# Reshaping a minibinder for a Bacillales DUF5071 protein

The target is a DUF5071 domain-containing protein from Bacillales.

Target sequence: MLKKGWVYLEASVEQLLTLSEEEKRSNLPFVLEWLKVGEIERNEGLAELLLQYPAEITPFIFELLEGEAMDYDLKKWMMENVICKLPFFVKIALEEQLQRIAQLPTDEERKRKLHEVAQTVLDSFI

Starting binder sequence: MRRRERREKIREKLDIFAEYYEGMSDEEIEEKLKELAEMSEKSDLGYEKIIELIALAIIAYRRGKKLYDIVLEALRPLLEKAEKEEEEEEEEEE

Predicted starting complex, target first:
Amino acid sequence: MLKKGWVYLEASVEQLLTLSEEEKRSNLPFVLEWLKVGEIERNEGLAELLLQYPAEITPFIFELLEGEAMDYDLKKWMMENVICKLPFFVKIALEEQLQRIAQLPTDEERKRKLHEVAQTVLDSFI
Amino acid sequence: MRRRERREKIREKLDIFAEYYEGMSDEEIEEKLKELAEMSEKSDLGYEKIIELIALAIIAYRRGKKLYDIVLEALRPLLEKAEKEEEEEEEEEE
């Protein structure tokens, strides 16, 4: 049940934000899949939507930070726009993965300055 | 600082729970969820149980939608309550 018409409308994320809580939650798996494959715009509205469902997105983010085949642009966007604003307990759950990136970045992570972004997020975990 | 010490303790517990539940069957996990939900109705659960549920959510996500949905229904209200309490403590400290 993908919402194909939603993706090619300029306001598709804005339209998702106007749905009821039940409708937003039921669409969340599709939103996460579209995010993974690059079929939804990574903007402030999307970050706002994801942050309404911190429990639901935690495993997705954990797998994203841990995964070997990487969309490094997605990692960076997620850290800069979502992870830094997650609830305290979720941030703690992600801390070890963030520490690895900050302290032991791969060459590709270093080129994209993911180690600097991860450290900034970790500093906000005070 | 009490908050920093609590954070470190919670993180260590997360790793322990994740390893523990990695070895459990789906039925064993469901039984544990019932136990945790029952305890939460009777008492104010500490941060440890919330971390236990987060670890379960990560494991359940890997195993399949049915178990994941069950874990999320238990976790969502407890996480919301715990984060609200954490926000109130932060305001009082400022």

Every structure and change in binding described here is computed, not measured.

## Arg7 and the charged edges

Arg7Trp/Arg62Lys scores below the starting binder, our first parent sequence. In the parent, Arg7 on helix 1 lies against target Phe88 and Ile92, pairs with Glu95 and hydrogen-bonds to the Phe125 backbone. Binder Arg62, on helix 3, forms salt bridges with target Glu63 and Glu66. The variant has no reliable predicted pose, so its contacts are unknown.

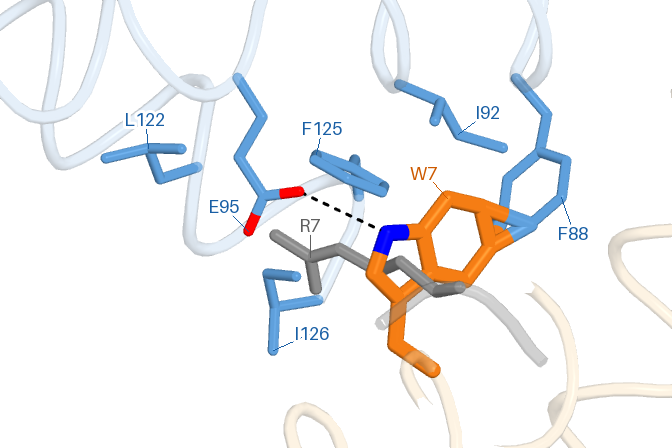
Arg7Trp near target Phe88, Ile92 and Glu95, with the old side chain gray, the new one orange and target residues blue. Throughout, dashed lines are the polar contacts of just the one model drawn; the text counts only contacts that most of the models share.

Arg7Trp alone also scores below the parent and cannot be placed with confidence. Tryptophan has no charge to offer target Glu95, and in this sequence its larger surface apparently does not compensate.

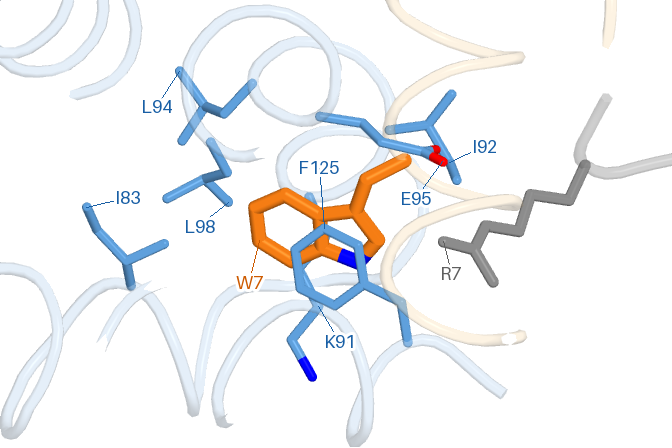
Arg7Trp laid onto the parent's pose, near target Lys91, Ile92, Glu95 and Phe125.

Arg7Trp/Arg76Pro scores below the parent too, with an uncertain pose. Binder Arg76, on helix 4, pairs with target Glu56 while resting against the like-charged Arg25. Proline removes that charge and tends to disrupt helices, though Arg7Trp alone could explain the decline.

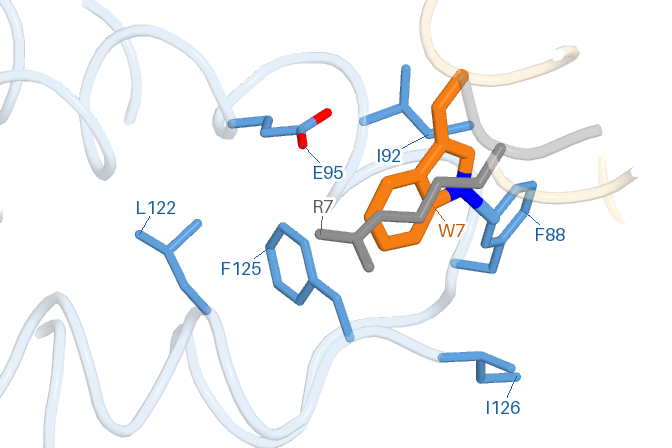
Arg7Trp beside target Phe88, Ile92, Glu95 and Phe125.

## Around target Ala55 and Glu56

Asp15Glu/Leu79Ile scores below the parent. Binder Asp15, on helix 1, sits near target Glu96, and glutamate keeps that unfavorable charge. Leu79, on helix 4, touches target Ala55 and Phe89, where isoleucine's branch near the backbone may fit less well. No dependable pose is available to check this.

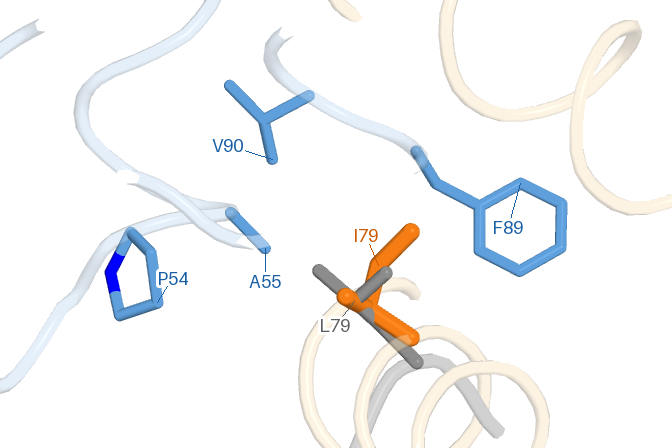
Leu79Ile among target Pro54, Ala55, Phe89 and Val90.

With Arg62Val/Arg76Lys, the binder scores below the parent and its placement is unresolved. Valine cannot reproduce the salt bridges to target Glu63 and Glu66, a plausible cost. Lysine keeps the charge that suits target Glu56, but has less reach.

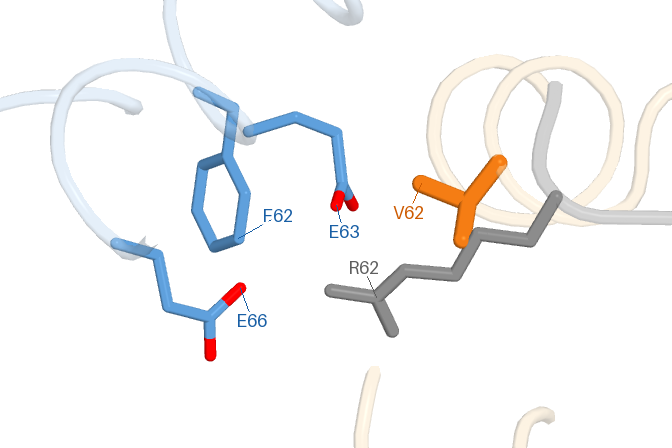
Arg62Val laid onto the parent's pose, beside target Phe62, Glu63 and Glu66.

Arg62Phe/Leu72Phe/Glu83Asp scores below the parent, again without a trustworthy pose. Besides giving up the Arg62 salt bridges, it enlarges a helix 4 side chain that meets target Ala55 and Glu56. It also shortens Glu83, farther along that helix, which hydrogen-bonds to the backbone of target Phe88 and Phe89.

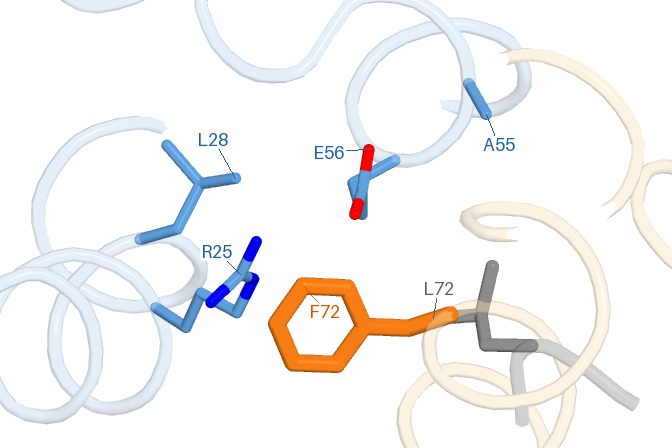
Leu72Phe near target Arg25, Leu28, Ala55 and Glu56.

## The hydrophobic faces of helices 1 and 4

Ile10Leu scores far above the parent and is carried forward. On helix 1, isoleucine touches target Phe89 and Ile92, whereas leucine touches Phe88 and Ile92. Binder Ile51 also reaches target Ile92, while binder Arg3 leaves Phe88. The two side chains are isomers, so the benefit probably comes from shape or from leucine's greater preference for helices.

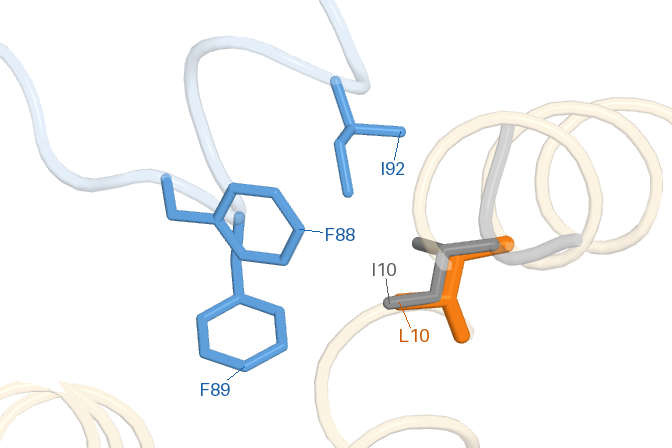
Ile10Leu beside target Phe88, Phe89 and Ile92.

Leu14Ile/Leu75Ser scores far below this new parent sequence and yields no convincing pose. Leu14 on helix 1 covers target Ala93, and Leu75 on helix 4 covers target Ala55. Small, polar serine is probably a poor cover for alanine, although the isoleucine may contribute as well.

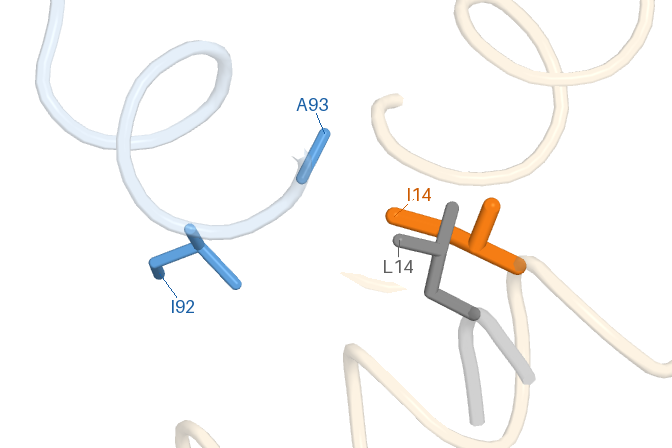
Leu14Ile near target Ile92 and Ala93.

On its own, Leu72Phe scores below the parent. The ring meets target Ala55 and Glu56 just as leucine does, but binder Ile51 loses target Ile92 and binder Arg76 stops resting on target Arg25. The added bulk may shift the binder without finding new partners.

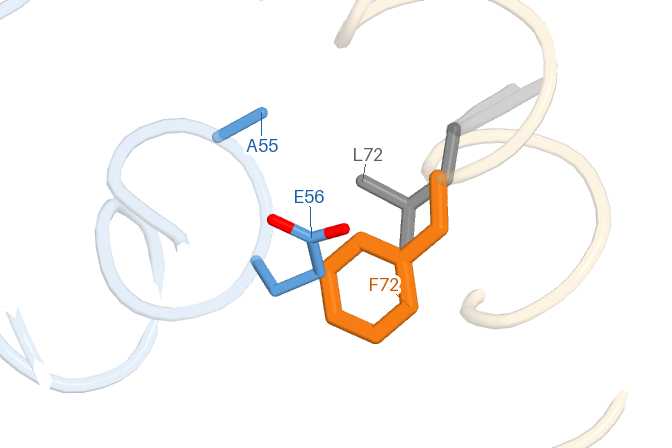
Leu72Phe beside target Ala55 and Glu56.

Arg7Trp/Leu14Phe scores above the parent, and both substitutions are kept. Trp7 retains target Phe88 and Ile92, adds packing against Lys91, Glu95 and Phe125, and trades the Glu95 salt bridge for a hydrogen bond. Phe14 stays on target Ala93. Binder Arg3 and Arg6 now reach target Phe88, and binder Arg11 reaches Glu96. Given its earlier results, tryptophan's value may depend on having Leu10 or Phe14 nearby, but this pair does not reveal which substitution helps.

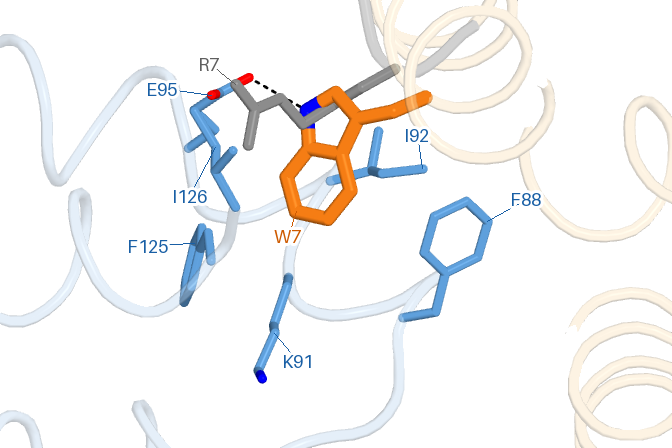
Arg7Trp among target Phe88, Lys91, Ile92, Glu95 and Phe125.

Trp7Ser/Ile58Tyr scores far below the updated parent, with no clear pose. Serine is too small to replace tryptophan's broad contact. On helix 3, tyrosine may also crowd the spot where Ile58 meets target Thr58, Pro59 and Phe62.

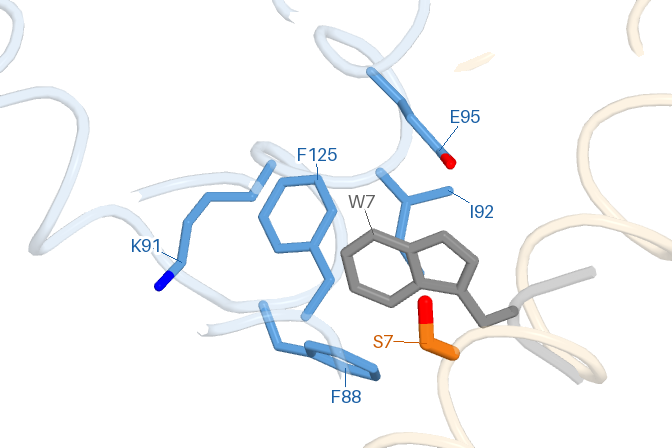
Trp7Ser near target Phe88, Lys91, Ile92, Glu95 and Phe125.

Leu10Ile/Arg76Asp likewise scores far below the parent and cannot be reliably positioned. It reverses the helpful change at position 10, where leucine now touches target Phe88, Phe89 and Ile92. Aspartate might suit target Arg25, but would replace the Glu56 salt bridge with a like-charge pairing.

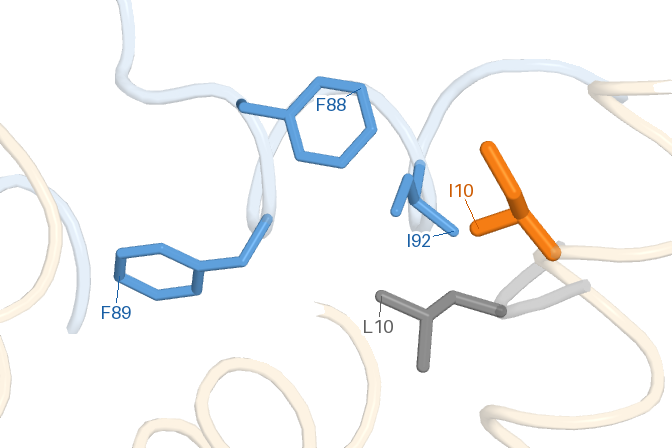
Leu10Ile beside target Phe88, Phe89 and Ile92.

## Around target Pro87 and Phe89

Lys42Asp/Glu83Tyr/Glu88Ala scores above the parent and becomes the parent sequence. Binder Glu83 by now touches only target Pro87, whereas tyrosine spans Pro54, Leu86 and Pro87 and hydrogen-bonds to the Lys85 backbone. Binder Leu79 gains target Pro87 and Val90, although binder Glu80 approaches the like-charged Glu56 and Arg3 leaves Phe88. Tyrosine offers a plausible explanation, since binder positions 42 (in a loop) and 88 (on helix 4) make no lasting target contact, but indirect effects from those two remain possible.

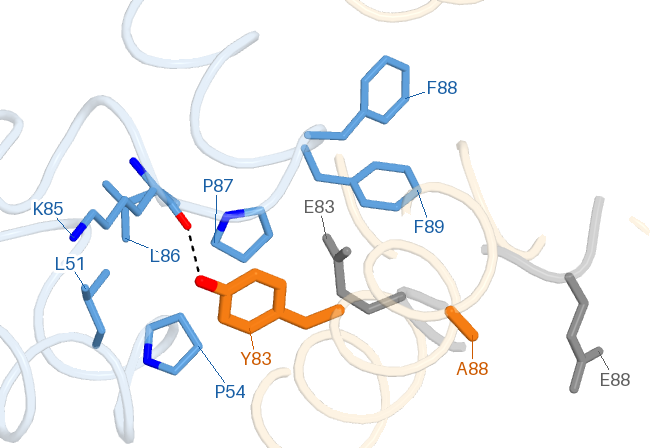
Glu83Tyr/Glu88Ala with target Pro54, Lys85, Leu86 and Pro87.

Arg11Lys/Glu86Leu scores far below that parent. Arg11, on helix 1, lies along target Ile92, Glu95 and Glu96 and pairs with Glu95; lysine keeps only the Ile92 packing and pairs with Glu96. On helix 4, Glu86 touches target Pro87 and Phe88 and hydrogen-bonds to the Phe88 backbone, while leucine moves to Phe89. Backbone amides at the start of a helix welcome a carboxylate, so losing it may be part of the cost.

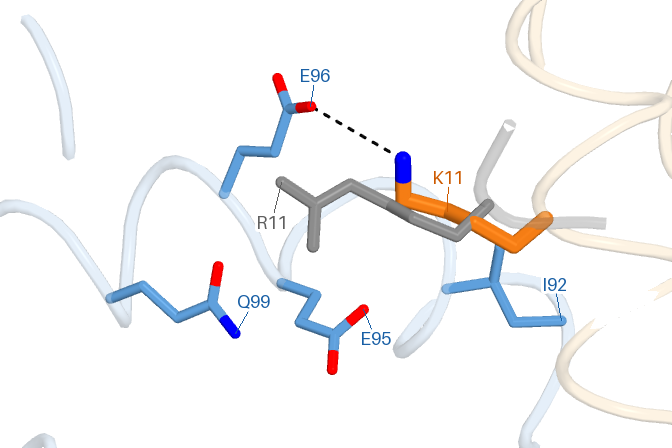
Arg11Lys near target Ile92, Glu95, Glu96 and Gln99.

Ile54Phe scores far below the parent. From helix 3, isoleucine contacts target Phe89 and Val90, and the ring adds Ala55, Thr58 and Ala93. However, binder Tyr47 loses target Phe89, and binder Tyr61 loses target Phe60 and Glu63. A bigger residue in the middle seems to gain contacts by prying its neighbors away.

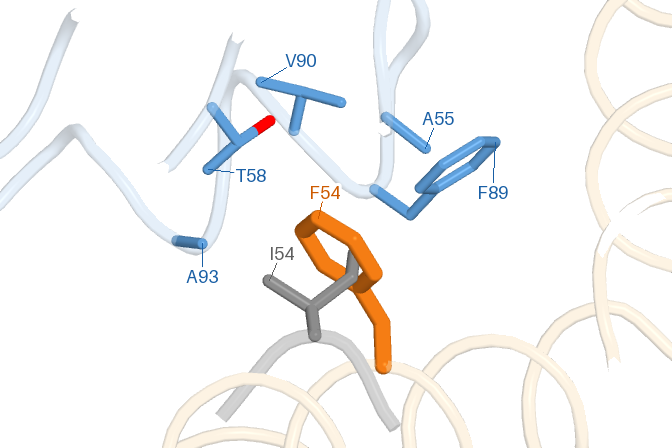
Ile54Phe among target Ala55, Thr58, Phe89, Val90 and Ala93.

## Along helices 3 and 4

Arg76Pro by itself scores far below the parent. Proline still touches target Arg25, but the Glu56 salt bridge disappears, and binder Leu72 and Leu75 come off target Ala55. Both the missing charge and a distorted helix 4 could be responsible.

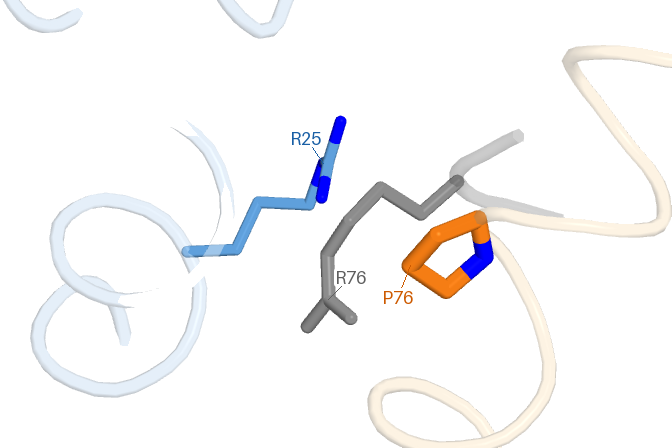
Arg76Pro near target Arg25, with the parent laid onto the variant's pose.

With Ile70Glu, the binder scores far below the parent. Neither side chain at this helix 4 position has a stable target contact, so the effect is presumably indirect, perhaps a charge disturbing the binder's own packing. Despite some gains elsewhere, binder Leu72 and Leu75 lose target Ala55, and binder Leu79 loses Pro54.

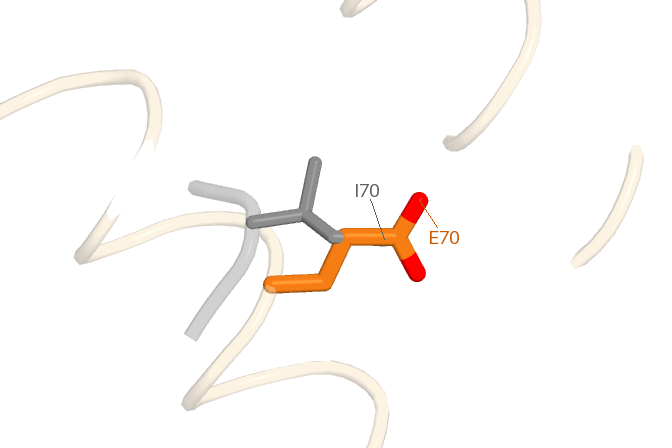
Ile70Glu with the parent laid onto the variant's pose and no target residue near enough to draw.

Ile50Ser, on helix 3, also scores far below the parent. Serine still touches target Phe89, but offers the ring much less nonpolar surface. The same helix 4 leucines lose target Ala55 and Pro54, suggesting that Ile50 supports the wider interface.

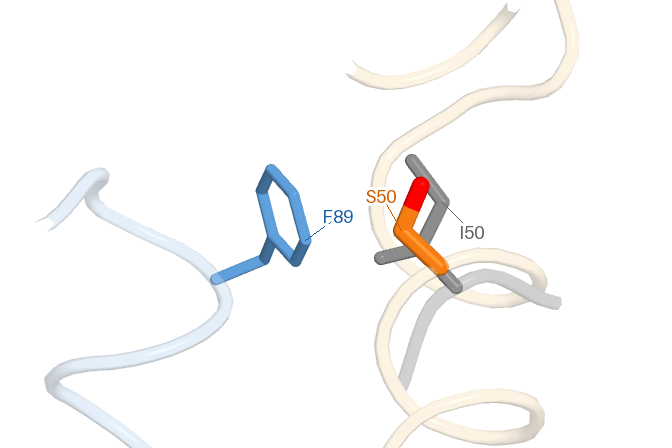
Ile50Ser beside target Phe89.

Arg6Lys/Ala82Gly/Glu86Asp scores below the parent. On helix 1, lysine settles against target Phe88, which arginine only grazes. On helix 4, glycine nearly gives up alanine's contact with target Phe89 and may loosen the helix. Aspartate touches target Phe88 and Phe89 but loses Pro87 and the backbone hydrogen bond, perhaps for lack of reach. These effects cannot be separated here.

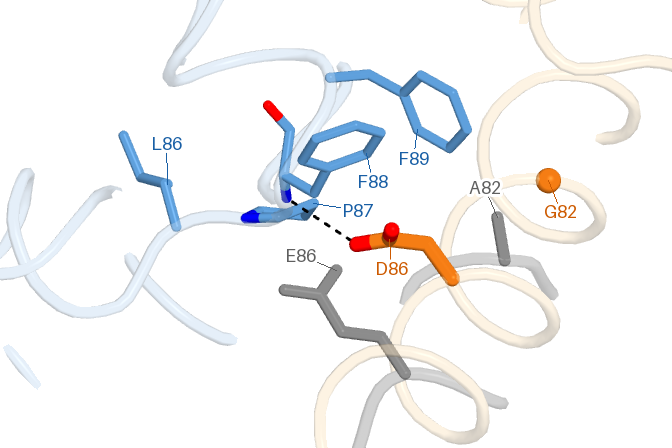
Ala82Gly/Glu86Asp near target Leu86, Pro87, Phe88 and Phe89.

## The whole interface

The best design carries Arg7Trp/Ile10Leu/Leu14Phe/Lys42Asp/Glu83Tyr/Glu88Ala. It scores far above the starting binder, and its interface is predicted with confidence.

Final binder sequence: MRRRERWEKLREKFDIFAEYYEGMSDEEIEEKLKELAEMSEDSDLGYEKIIELIALAIIAYRRGKKLYDIVLEALRPLLEKAYKEEEAEEEEEE

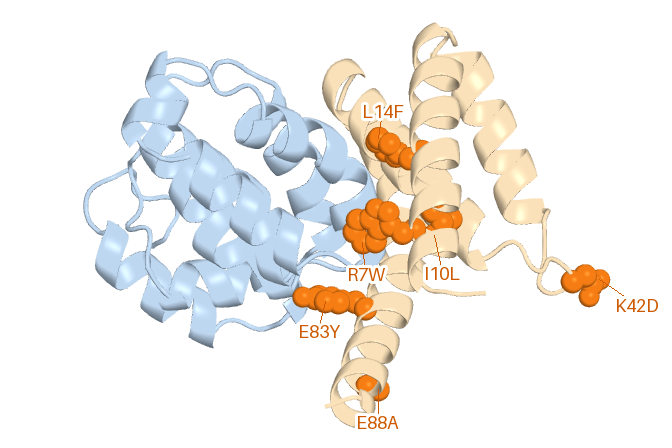
The final complex, with the target pale blue, the binder pale orange and side chains that differ from the start as orange spheres.

The predictions favor a closely fitted hydrophobic surface over target Phe88, Phe89 and Ile92. Leucine at binder position 10 has the clearest support, and isoleucine is preferred to serine at 50 and to phenylalanine at 54. Binder leucines 72, 75 and 79 cover target Ala55. Aromatic residues fit at binder positions 7, 14 and 83, although each improves the design only as part of a group, and Trp7 is unfavorable in the starting sequence.

Around that center, the favored designs keep long polar side chains: binder Arg11 for target Glu95, Arg62 for target Glu63 and Glu66, Arg76 for target Glu56, and Glu86 for the target's Phe88 backbone. The predictions argue against extra bulk at binder positions 54 and 72, serine in the hydrophobic contacts, proline within helix 4, and a negative charge at 70, even though that position makes no direct contribution to the contact surface.